Client: Which surface does this antibody Fv cover on its target, the DUF4325 domain-containing protein from Leptospira?

Target sequence: MTFKIFDHIGKSGLDSDKAVRFINEVVVPNSITSEEKIVLDFFGIHNVNSSFVNALFLNLFVKFGSEIVSNRLKVINCRSNIADIVEAGIDYSFERSKELIAT

Starting heavy and light chains: VH: EVQLVESGGDLVKPGGSLKLSCAASGFTFSRVNMSWVRQTPDKRLEWVATIDFDGNGTYYPDSVKGRFTISRDNAKNTLYLQMSSLKSEDSAMYYCARGSRWFPDGLSYWGQGTLVTVSA VL: DIVMTQSPSSLTVTAGEKVTMSCTSSQSTPEDDDDDYDLTWYQQKPGQPPKVLIYWGSYRQSGVPDRFTGSGSGTDFTLTISSVQAEDLAVYYCQNYDNGRITFGGGTKLELK

The predicted pose of the binder on its target:
């Protein structure tokens, strides 16, 4: 299932509280009972900060678990100027979620 | 800027061994899966090996399985391909390539390749 | 193993013409729809490594012109160039991902008259 981030966030991902609400109110209710891919569409997102990205993906990993997200998460239409921070945020959230589960 | 620089290609005799290296820079090497892909003289592309970001998973086609070993040293940002029992059909340009764990954009970064020639 | 068959093996066209090339998989398996790379199209210009054009069957990579379109499903996929430019001279490869295995097609060479 594809989730267009722009429709909920607009062009700038700068507010971590909006990231948490997007995951909890949009992604989780539509994906928790499904086995489809979780596709996050970054079309129209021009900039992000690490606070937003980390809140978005850590919350996703916490709600679904690291195995489900590793198998189901894909990111599309990510602009080259934000791709590195988005990828780093997913990697950080994956490792952080594994640490939380292991304790 | 992402850079992948292959080295270690050489002329070897059939049955010989060779170890290729790929030096990576411009990204966090330990976070990405890495692959070797070869291009034979007839311009065909053939996947050779893939290794997971942490080194725990390795994958090979049947054509090289048991003869080639992919490995990585995340402390040195270096990918390796150990080749043994080399055959003339292993002659190719060997590319180091990186994909993304999270973006479905294929092998989006390639090196310039290192040439391996297996000749009697 | 899956075989990816590309046709034609070569094309010679005039600049501005529409070009279509095909890529066919030997297998179609619904259980493989969770693969990260269902189908990728690459462009390789002389003396360069391959470059991604289209991923996941139809998504254009950043910086790829709108004249490139990927389509298809199941076993049959096409790459279309709506108006060929001189800079499009290259070999085009498809690639499938299936259960940790990567398979390339044999390539389609595009030449201009």
């Amino acid at each position: 299932m594809t989730f267009k981030i722009f429709d909920h966030i607009g062009k700038s991902g700068l507010d971590s509280d909006k990231a948490v609400r997007f995951i909890n109110e949009v992604v989780v209710p539509n994906s928790i009972t499904s086995e489809e891919k979780i596709v996050l569409d970054f079309f129209g997102i021009h900039n992000v900060n690490s606070s937003f990205v980390n809140a978005l993906f850590l919350n996703l990993f916490v709600k679904f678990g690291s195995e489900i997200v590793s198998n189901r998460l894909k990111v599309i239409n990510c602009r080259s100027n934000i791709a590195d921070i988005v990828e780093a945020g997913i990697d950080y959230s994956f490792e952080r979620s594994k640490e939380l589960i292991a304790t | 800027e992402v850079q992948l620089v292959e080295s270690g290609g050489d002329l070897v005799k059939p049955g010989g061994s060779l170890k290729l290296s790929c030096a990576a820079s411009g990204f966090t090497f330990s976070r990405v899966n890495m692959s070797w892909v070869r291009q034979t003289p007839d311009k065909r592309l053939e996947w050779v090996a893939t290794i997971d970001f942490d080194g725990n998973g390795t994958y090979y086609p049947d054509s090289v399985k048991g003869r080639f070993t992919i490995s990585r040293d995340n402390a040195k940002n270096t990918l390796y391909l150990q080749m043994s029992s080399l055959k003339s059909e292993d002659s190719a340009m060997y590319y180091c390539a990186r994909g993304s764990r999270w973006f479905p954009d294929g092998l989006s970064y390639w090196g310039q390749g290192t040439l391996v020639t297996v000749s009697a | 193993d899956i075989v990816m068959t590309q046709s034609p093996s070569s094309l010679t066209v005039t600049a501005g013409e529409k070009v279509t090339m095909s890529c066919t998989s030997s297998q179609s398996t619904p259980e493989d729809d969770d693969d990260d790379y269902d189908l990728t199209w690459y462009q390789q210009k002389p003396g360069q490594p391959p470059k991604v054009l289209i991923y996941w069957g139809s998504y254009r990579q950043s910086g790829v012109p709108d004249r490139f379109t990927g389509s298809g499903s199941g076993t049959d996929f096409t790459l279309t160039i709506s108006s060929v430019q001189a800079e499009d001279l290259a070999v085009y490869y498809c690639q499938n991902y299936d259960n940790g295995r990567i398979t390339f097609g044999g390539g389609t060479k595009l030449e201009l008259k």

Consultant: It covers a hydrophobic patch between a strand, around the target's V75, and a helix bearing the acidic E87 and D91. Heavy-chain CDR-H3 lies across the patch, while light-chain CDR-L2 rests against the strand. Numbering is sequential along each chain. All structures and binding effects here are computed, not measured. Each mutant is compared with the baseline, the best design so far, and its edits are kept only if it takes that place.

Client: What does light-chain D35G, in CDR-L1, do?

Consultant: It underperforms in silico. The aspartate only grazes the target's K37, yet with glycine the model cannot place the antibody reliably. Lost charge attraction or a floppier loop could be responsible.

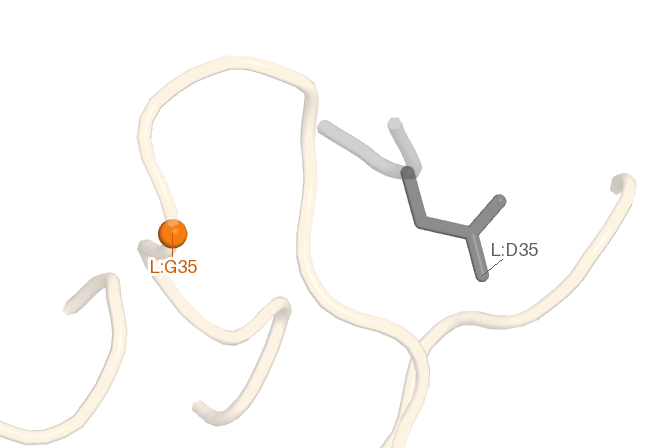
Light-chain D35G is shown with no target residue close enough to draw; in close-ups, old side chains are gray, new ones orange and target residues blue. Each close-up shows one of several predicted models, with close polar atoms joined by dashes; the description keeps to bonds found in a majority of the models.

Client: And heavy-chain V32N, in CDR-H1?

Consultant: It is predicted to strengthen binding greatly and becomes the baseline. Valine and asparagine both just brush the target's E87, so the contacts don't explain the gain. A polar amide may simply be a better neighbor for that acid.

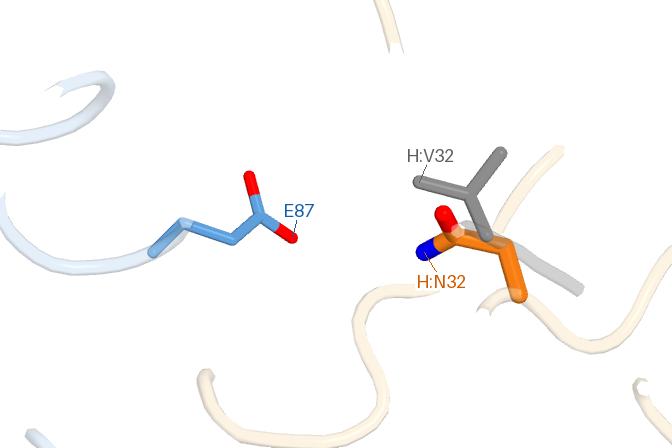
Heavy-chain V32N is shown with the target's E87.

Client: How about reversing a charge in CDR-L1 with light-chain D33K?

Consultant: The score is essentially unchanged. Neither side chain keeps a lasting contact with the target, which may be why the charge matters little here.

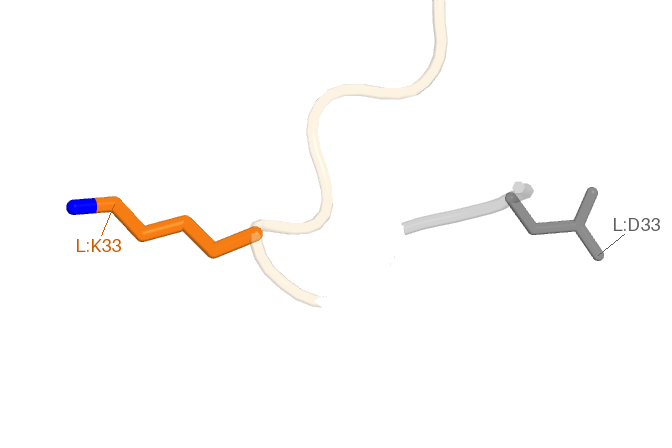
Light-chain D33K is shown with no target residue within drawing range.

Client: What if light-chain D32E, in CDR-L1, comes with light-chain S62Q, in CDR-L2?

Consultant: That mutant is inferior by the score. Neither acid at position 32 engages the target steadily. The serine hydrogen-bonds to the backbone of the target's S80, whereas the longer glutamine only skims C78, R79 and S80. That lost bond may contribute, but the two edits cannot be separated.

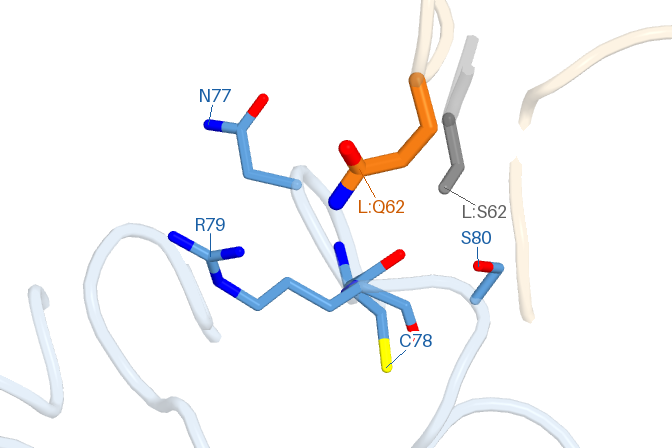
Light-chain S62Q is shown with the target's N77, C78, R79 and S80.

Client: And heavy-chain R98P, in CDR-H3, with light-chain S62R?

Consultant: Predicted binding stays about level, so the baseline stands. Proline gives up the salt bridge to the target's E87, and the new arginine trades the S80 hydrogen bond for a glancing touch. Meanwhile, heavy-chain R31 gains a salt bridge to the target's D91, and heavy-chain F53 settles against its F94. These gains may offset the losses.

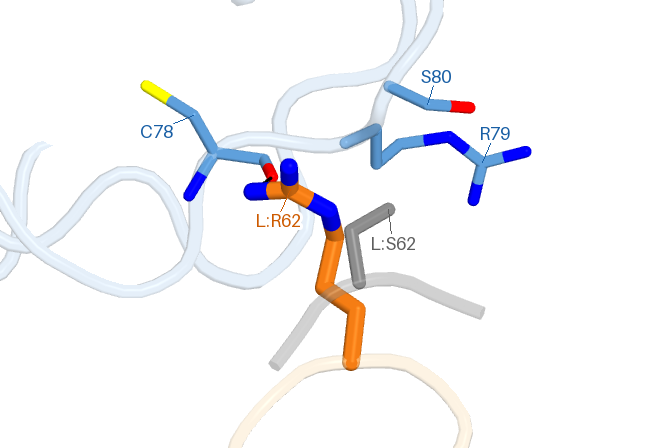
Light-chain S62R is shown with the target's C78, R79 and S80.

Client: How does heavy-chain R98H fare alongside light-chain D32E?

Consultant: It is far less likely to bind, by the model. No dependable arrangement of the complex emerges. Histidine is shorter than arginine and mostly uncharged, a poor substitute in the E87 salt bridge. Light-chain D32 has no stable contact to lose, though this pair alone cannot assign the blame.

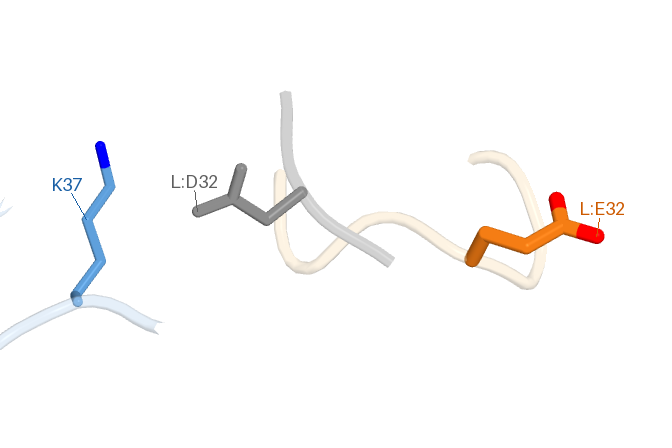
Light-chain D32E is shown with the target's K37.

Client: What about heavy-chain F103M and P104I, both in CDR-H3?

Consultant: Together they underperform badly in silico. In the baseline, the phenylalanine nestles among the target's V75, C78, A83, V86 and E87, and the proline lies against K74 and I76. The mutant has no trustworthy pose. Both replacements are hydrophobic, so the missing ingredient may be the flat ring, the proline's rigidity or both.

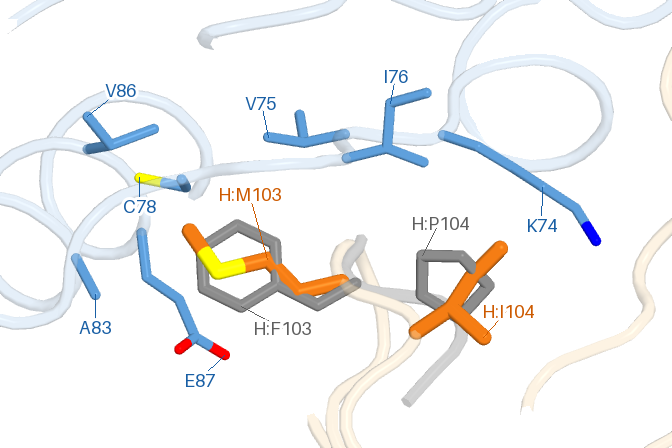
Heavy-chain F103M and P104I are shown with the target's K74, V75, I76, C78, A83, V86 and E87.

Client: And heavy-chain W102V, in CDR-H3, with light-chain Y55F, in the framework?

Consultant: These are predicted to weaken binding sharply. The tryptophan contacts the target's F61, S70, L73 and I90, hydrogen-bonds to D91, and pairs backbone to backbone with V75. The tyrosine leans on I76 and hydrogen-bonds to the N77 backbone. With both replaced, the model finds no convincing fit. Valine cannot fill a tryptophan's space and phenylalanine lacks the hydroxyl, so either could contribute.

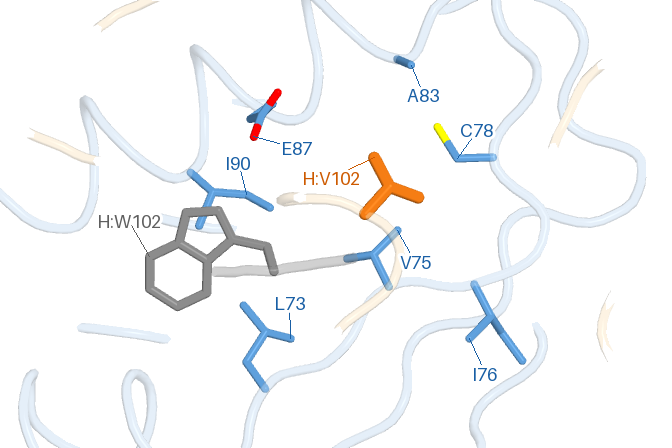
Heavy-chain W102V is shown with the target's L73, V75, I76, C78, A83, E87 and I90.

Client: What happens with light-chain D35Y?

Consultant: It is far inferior by the score. The ring reaches the target's V39 in place of the aspartate's faint contact with K37, but light-chain Y55 loses its hold on the target's I76. The added bulk may disturb neighboring packing, and the negative charge is gone too.

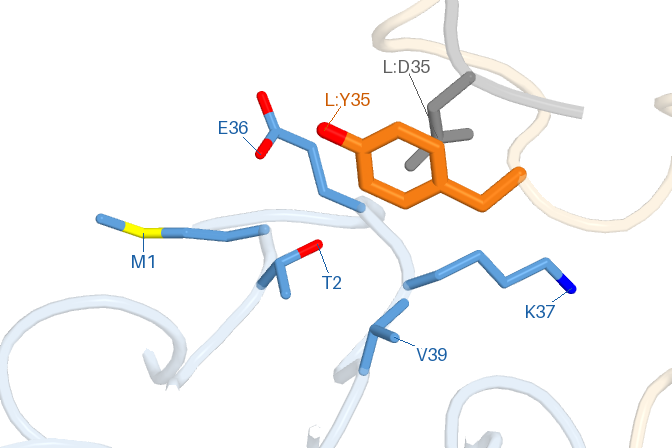
Light-chain D35Y is shown with the target's M1, T2, E36, K37 and V39.

Client: And heavy-chain R98H on its own?

Consultant: It underperforms heavily in silico, so this edit needs no help from light-chain D32E to do harm. The baseline has the E87 salt bridge, while the mutant has no credible placement. Yet the R98P mutant loses that bridge and holds level. Either it compensates elsewhere, or histidine brings a problem of its own.

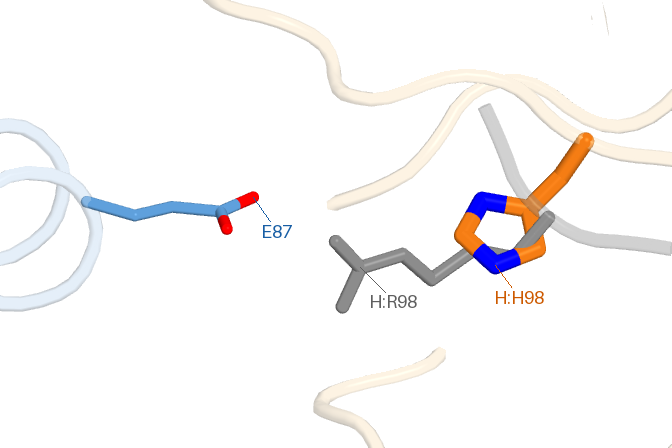
Heavy-chain R98H is shown with the target's E87.

Client: What does light-chain D35I give?

Consultant: By the model, it is much less likely to bind. Isoleucine presses against the target's K37 more fully than aspartate does, to no benefit. Glycine, tyrosine and isoleucine all remove the charge, which suggests that an acid helps here, through attraction to K37 or by shaping the loop.

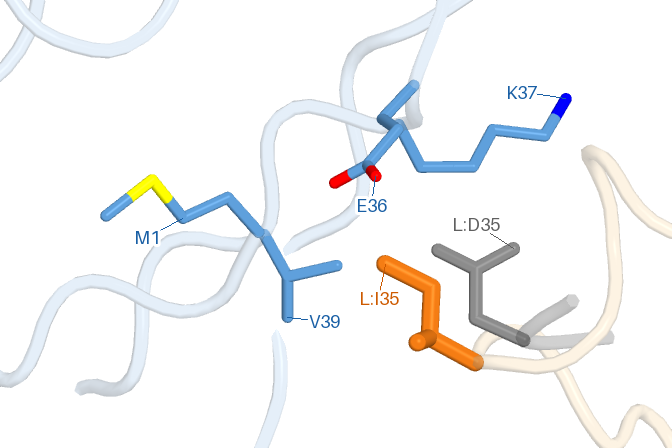
Light-chain D35I is shown with the target's M1, E36, K37 and V39.

Client: How about heavy-chain S100I, in CDR-H3?

Consultant: Predicted binding weakens greatly. The serine donates a hydrogen bond to the target's E87, and with isoleucine the pose becomes uncertain. A branched hydrocarbon cannot make that bond and probably crowds the acid.

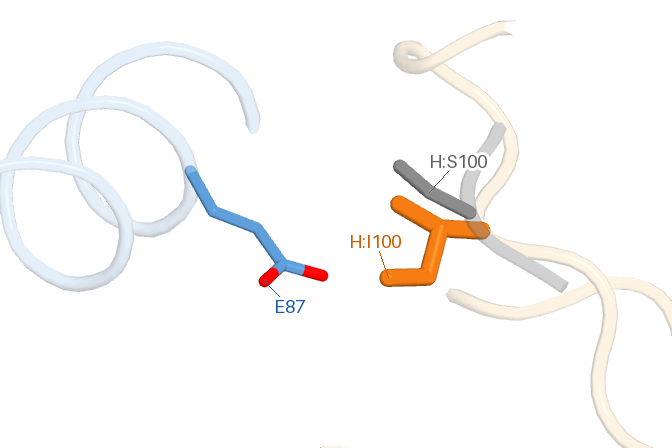
Heavy-chain S100I is shown with the target's E87.

Client: And heavy-chain R31L, in CDR-H1, combined with heavy-chain P104L?

Consultant: The pair is markedly inferior by the score. Where arginine meets only the target's D91, leucine also reaches F94 and E95, and heavy-chain F53 joins it on F94. The leucine at 104 keeps the proline's partners, K74 and I76. However, heavy-chain F103 slips off the target's C78, and light-chain W56 off its K74.

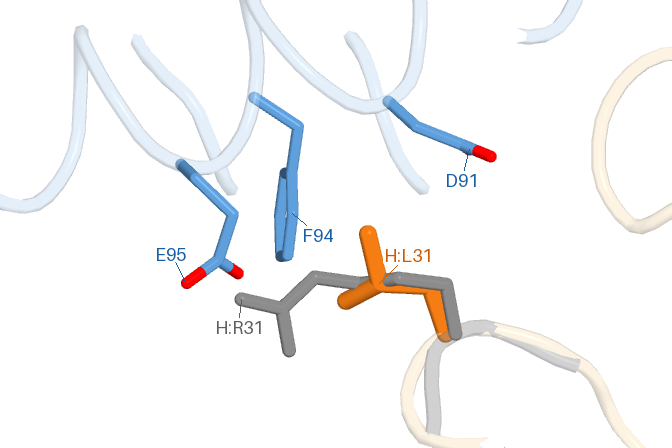
Heavy-chain R31L is shown with the target's D91, F94 and E95.

Client: What does heavy-chain R31L do alone?

Consultant: It outperforms by a wide margin in silico and is the new baseline. Leucine again extends the contact from D91 to F94 and E95, with heavy-chain F53 on F94, plausibly forming a small hydrophobic cluster. Heavy-chain F103 still leaves C78, so that contact looks dispensable. The comparison points to P104L as the previous mutant's liability, perhaps because proline holds CDR-H3 in shape.

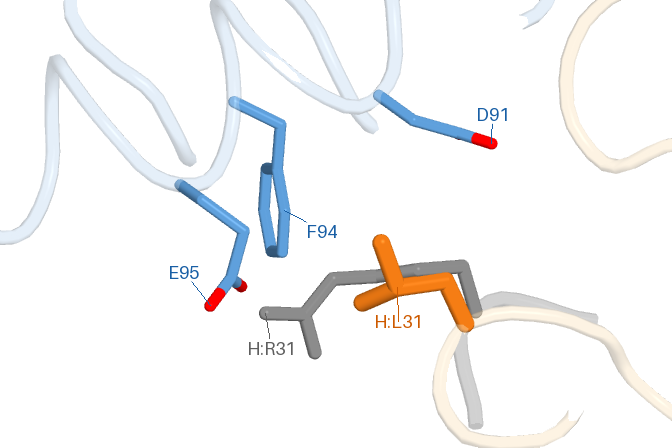
Heavy-chain R31L is shown beside D91, F94 and E95 of the target.

Client: What about light-chain E31V and D33K together, in CDR-L1?

Consultant: This mutant is superior by the score, and both edits enter the baseline. The glutamate has no regular partner, whereas valine rests on the target's K37. Position 33, which in the preceding baseline lies against the target's E36, eases away as lysine. Light-chain D32 now hydrogen-bonds to the K37 backbone and contacts E36, despite their like charges. D33K alone is neutral on an earlier baseline, which hints that valine matters, but the two may cooperate.

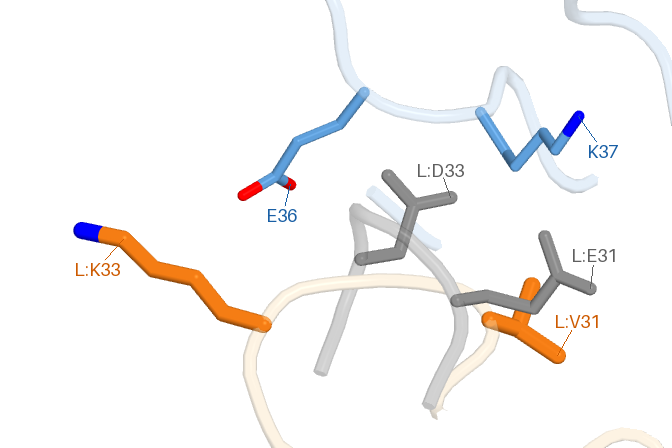
Light-chain E31V and D33K are shown with the target's E36 and K37.

Client: And light-chain D34E, in the same loop?

Consultant: It makes no appreciable difference in silico and is not kept. The aspartate has no persistent contact, and the longer glutamate brings its negative charge near the target's E36. Any repulsion appears mild.

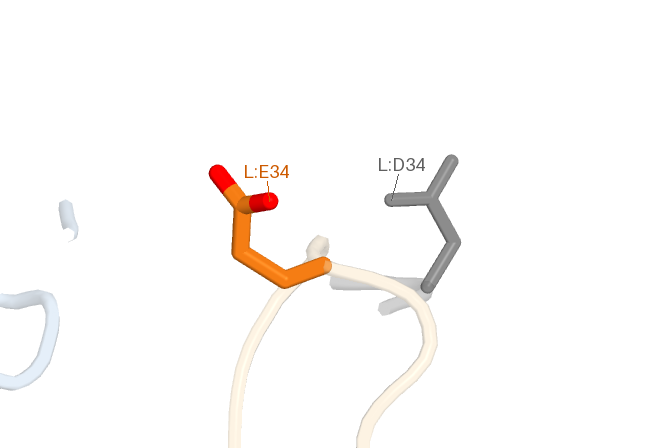
Light-chain D34E is shown with no target residue near enough to draw.

Client: What about heavy-chain S100L?

Consultant: It is predicted to weaken binding severely. The hydrogen bond to the target's E87 gives way to a marginal touch, and CDR-H3 rearranges its contacts. Heavy-chain W102 gains the target's F94 and F103 regains C78, but F103 loses A83 and V86, and P104 loses K74. Together with S100I, this suggests that the position needs a small hydrogen-bond donor.

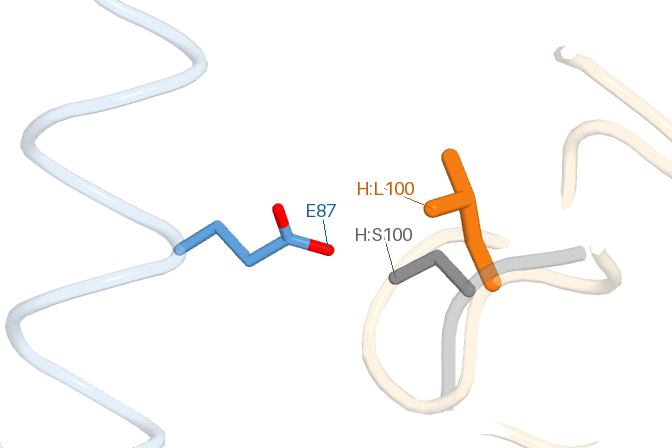
Heavy-chain S100L is shown with the target's E87.

Client: Which design comes out best overall?

Consultant: The one carrying heavy-chain R31L and V32N with light-chain E31V and D33K. It is far more likely to bind than the start, by the model, and its interface is predicted with confidence.

Final sequences: VH: EVQLVESGGDLVKPGGSLKLSCAASGFTFSLNNMSWVRQTPDKRLEWVATIDFDGNGTYYPDSVKGRFTISRDNAKNTLYLQMSSLKSEDSAMYYCARGSRWFPDGLSYWGQGTLVTVSA VL: DIVMTQSPSSLTVTAGEKVTMSCTSSQSTPVDKDDDYDLTWYQQKPGQPPKVLIYWGSYRQSGVPDRFTGSGSGTDFTLTISSVQAEDLAVYYCQNYDNGRITFGGGTKLELK

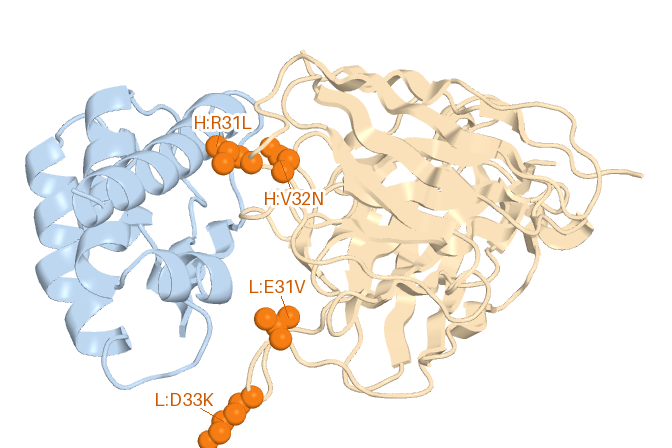
The whole final complex is shown with the target pale blue, the binder pale orange and side chains that differ from the start as orange spheres.

Client: So what does this target want from a binder?

Consultant: The predictions favor keeping the CDR-H3 core: large aromatics at heavy-chain W102 and F103 in the hydrophobic patch, and a rigid P104 over the strand, although the aromatics change only in paired edits. Around the target's E87, they favor polar heavy-chain residues: R98, a small S100 and N32. Near its F94, they prefer leucine at heavy-chain 31, accompanied by F53.

On the light chain, the favored design keeps aromatic Y55, W56 and Y59 against the target's I76, and S62 bonded to the S80 backbone. In CDR-L1, the predictions support V31 with K33, and aspartate at 35.

They argue against bulky hydrophobes at heavy-chain 100, histidine at heavy-chain 98, replacing heavy-chain P104, and removing the acid at light-chain 35. Extra hydrophobic contact appears to pay at the rim, provided the central packing and polar partners stay in place.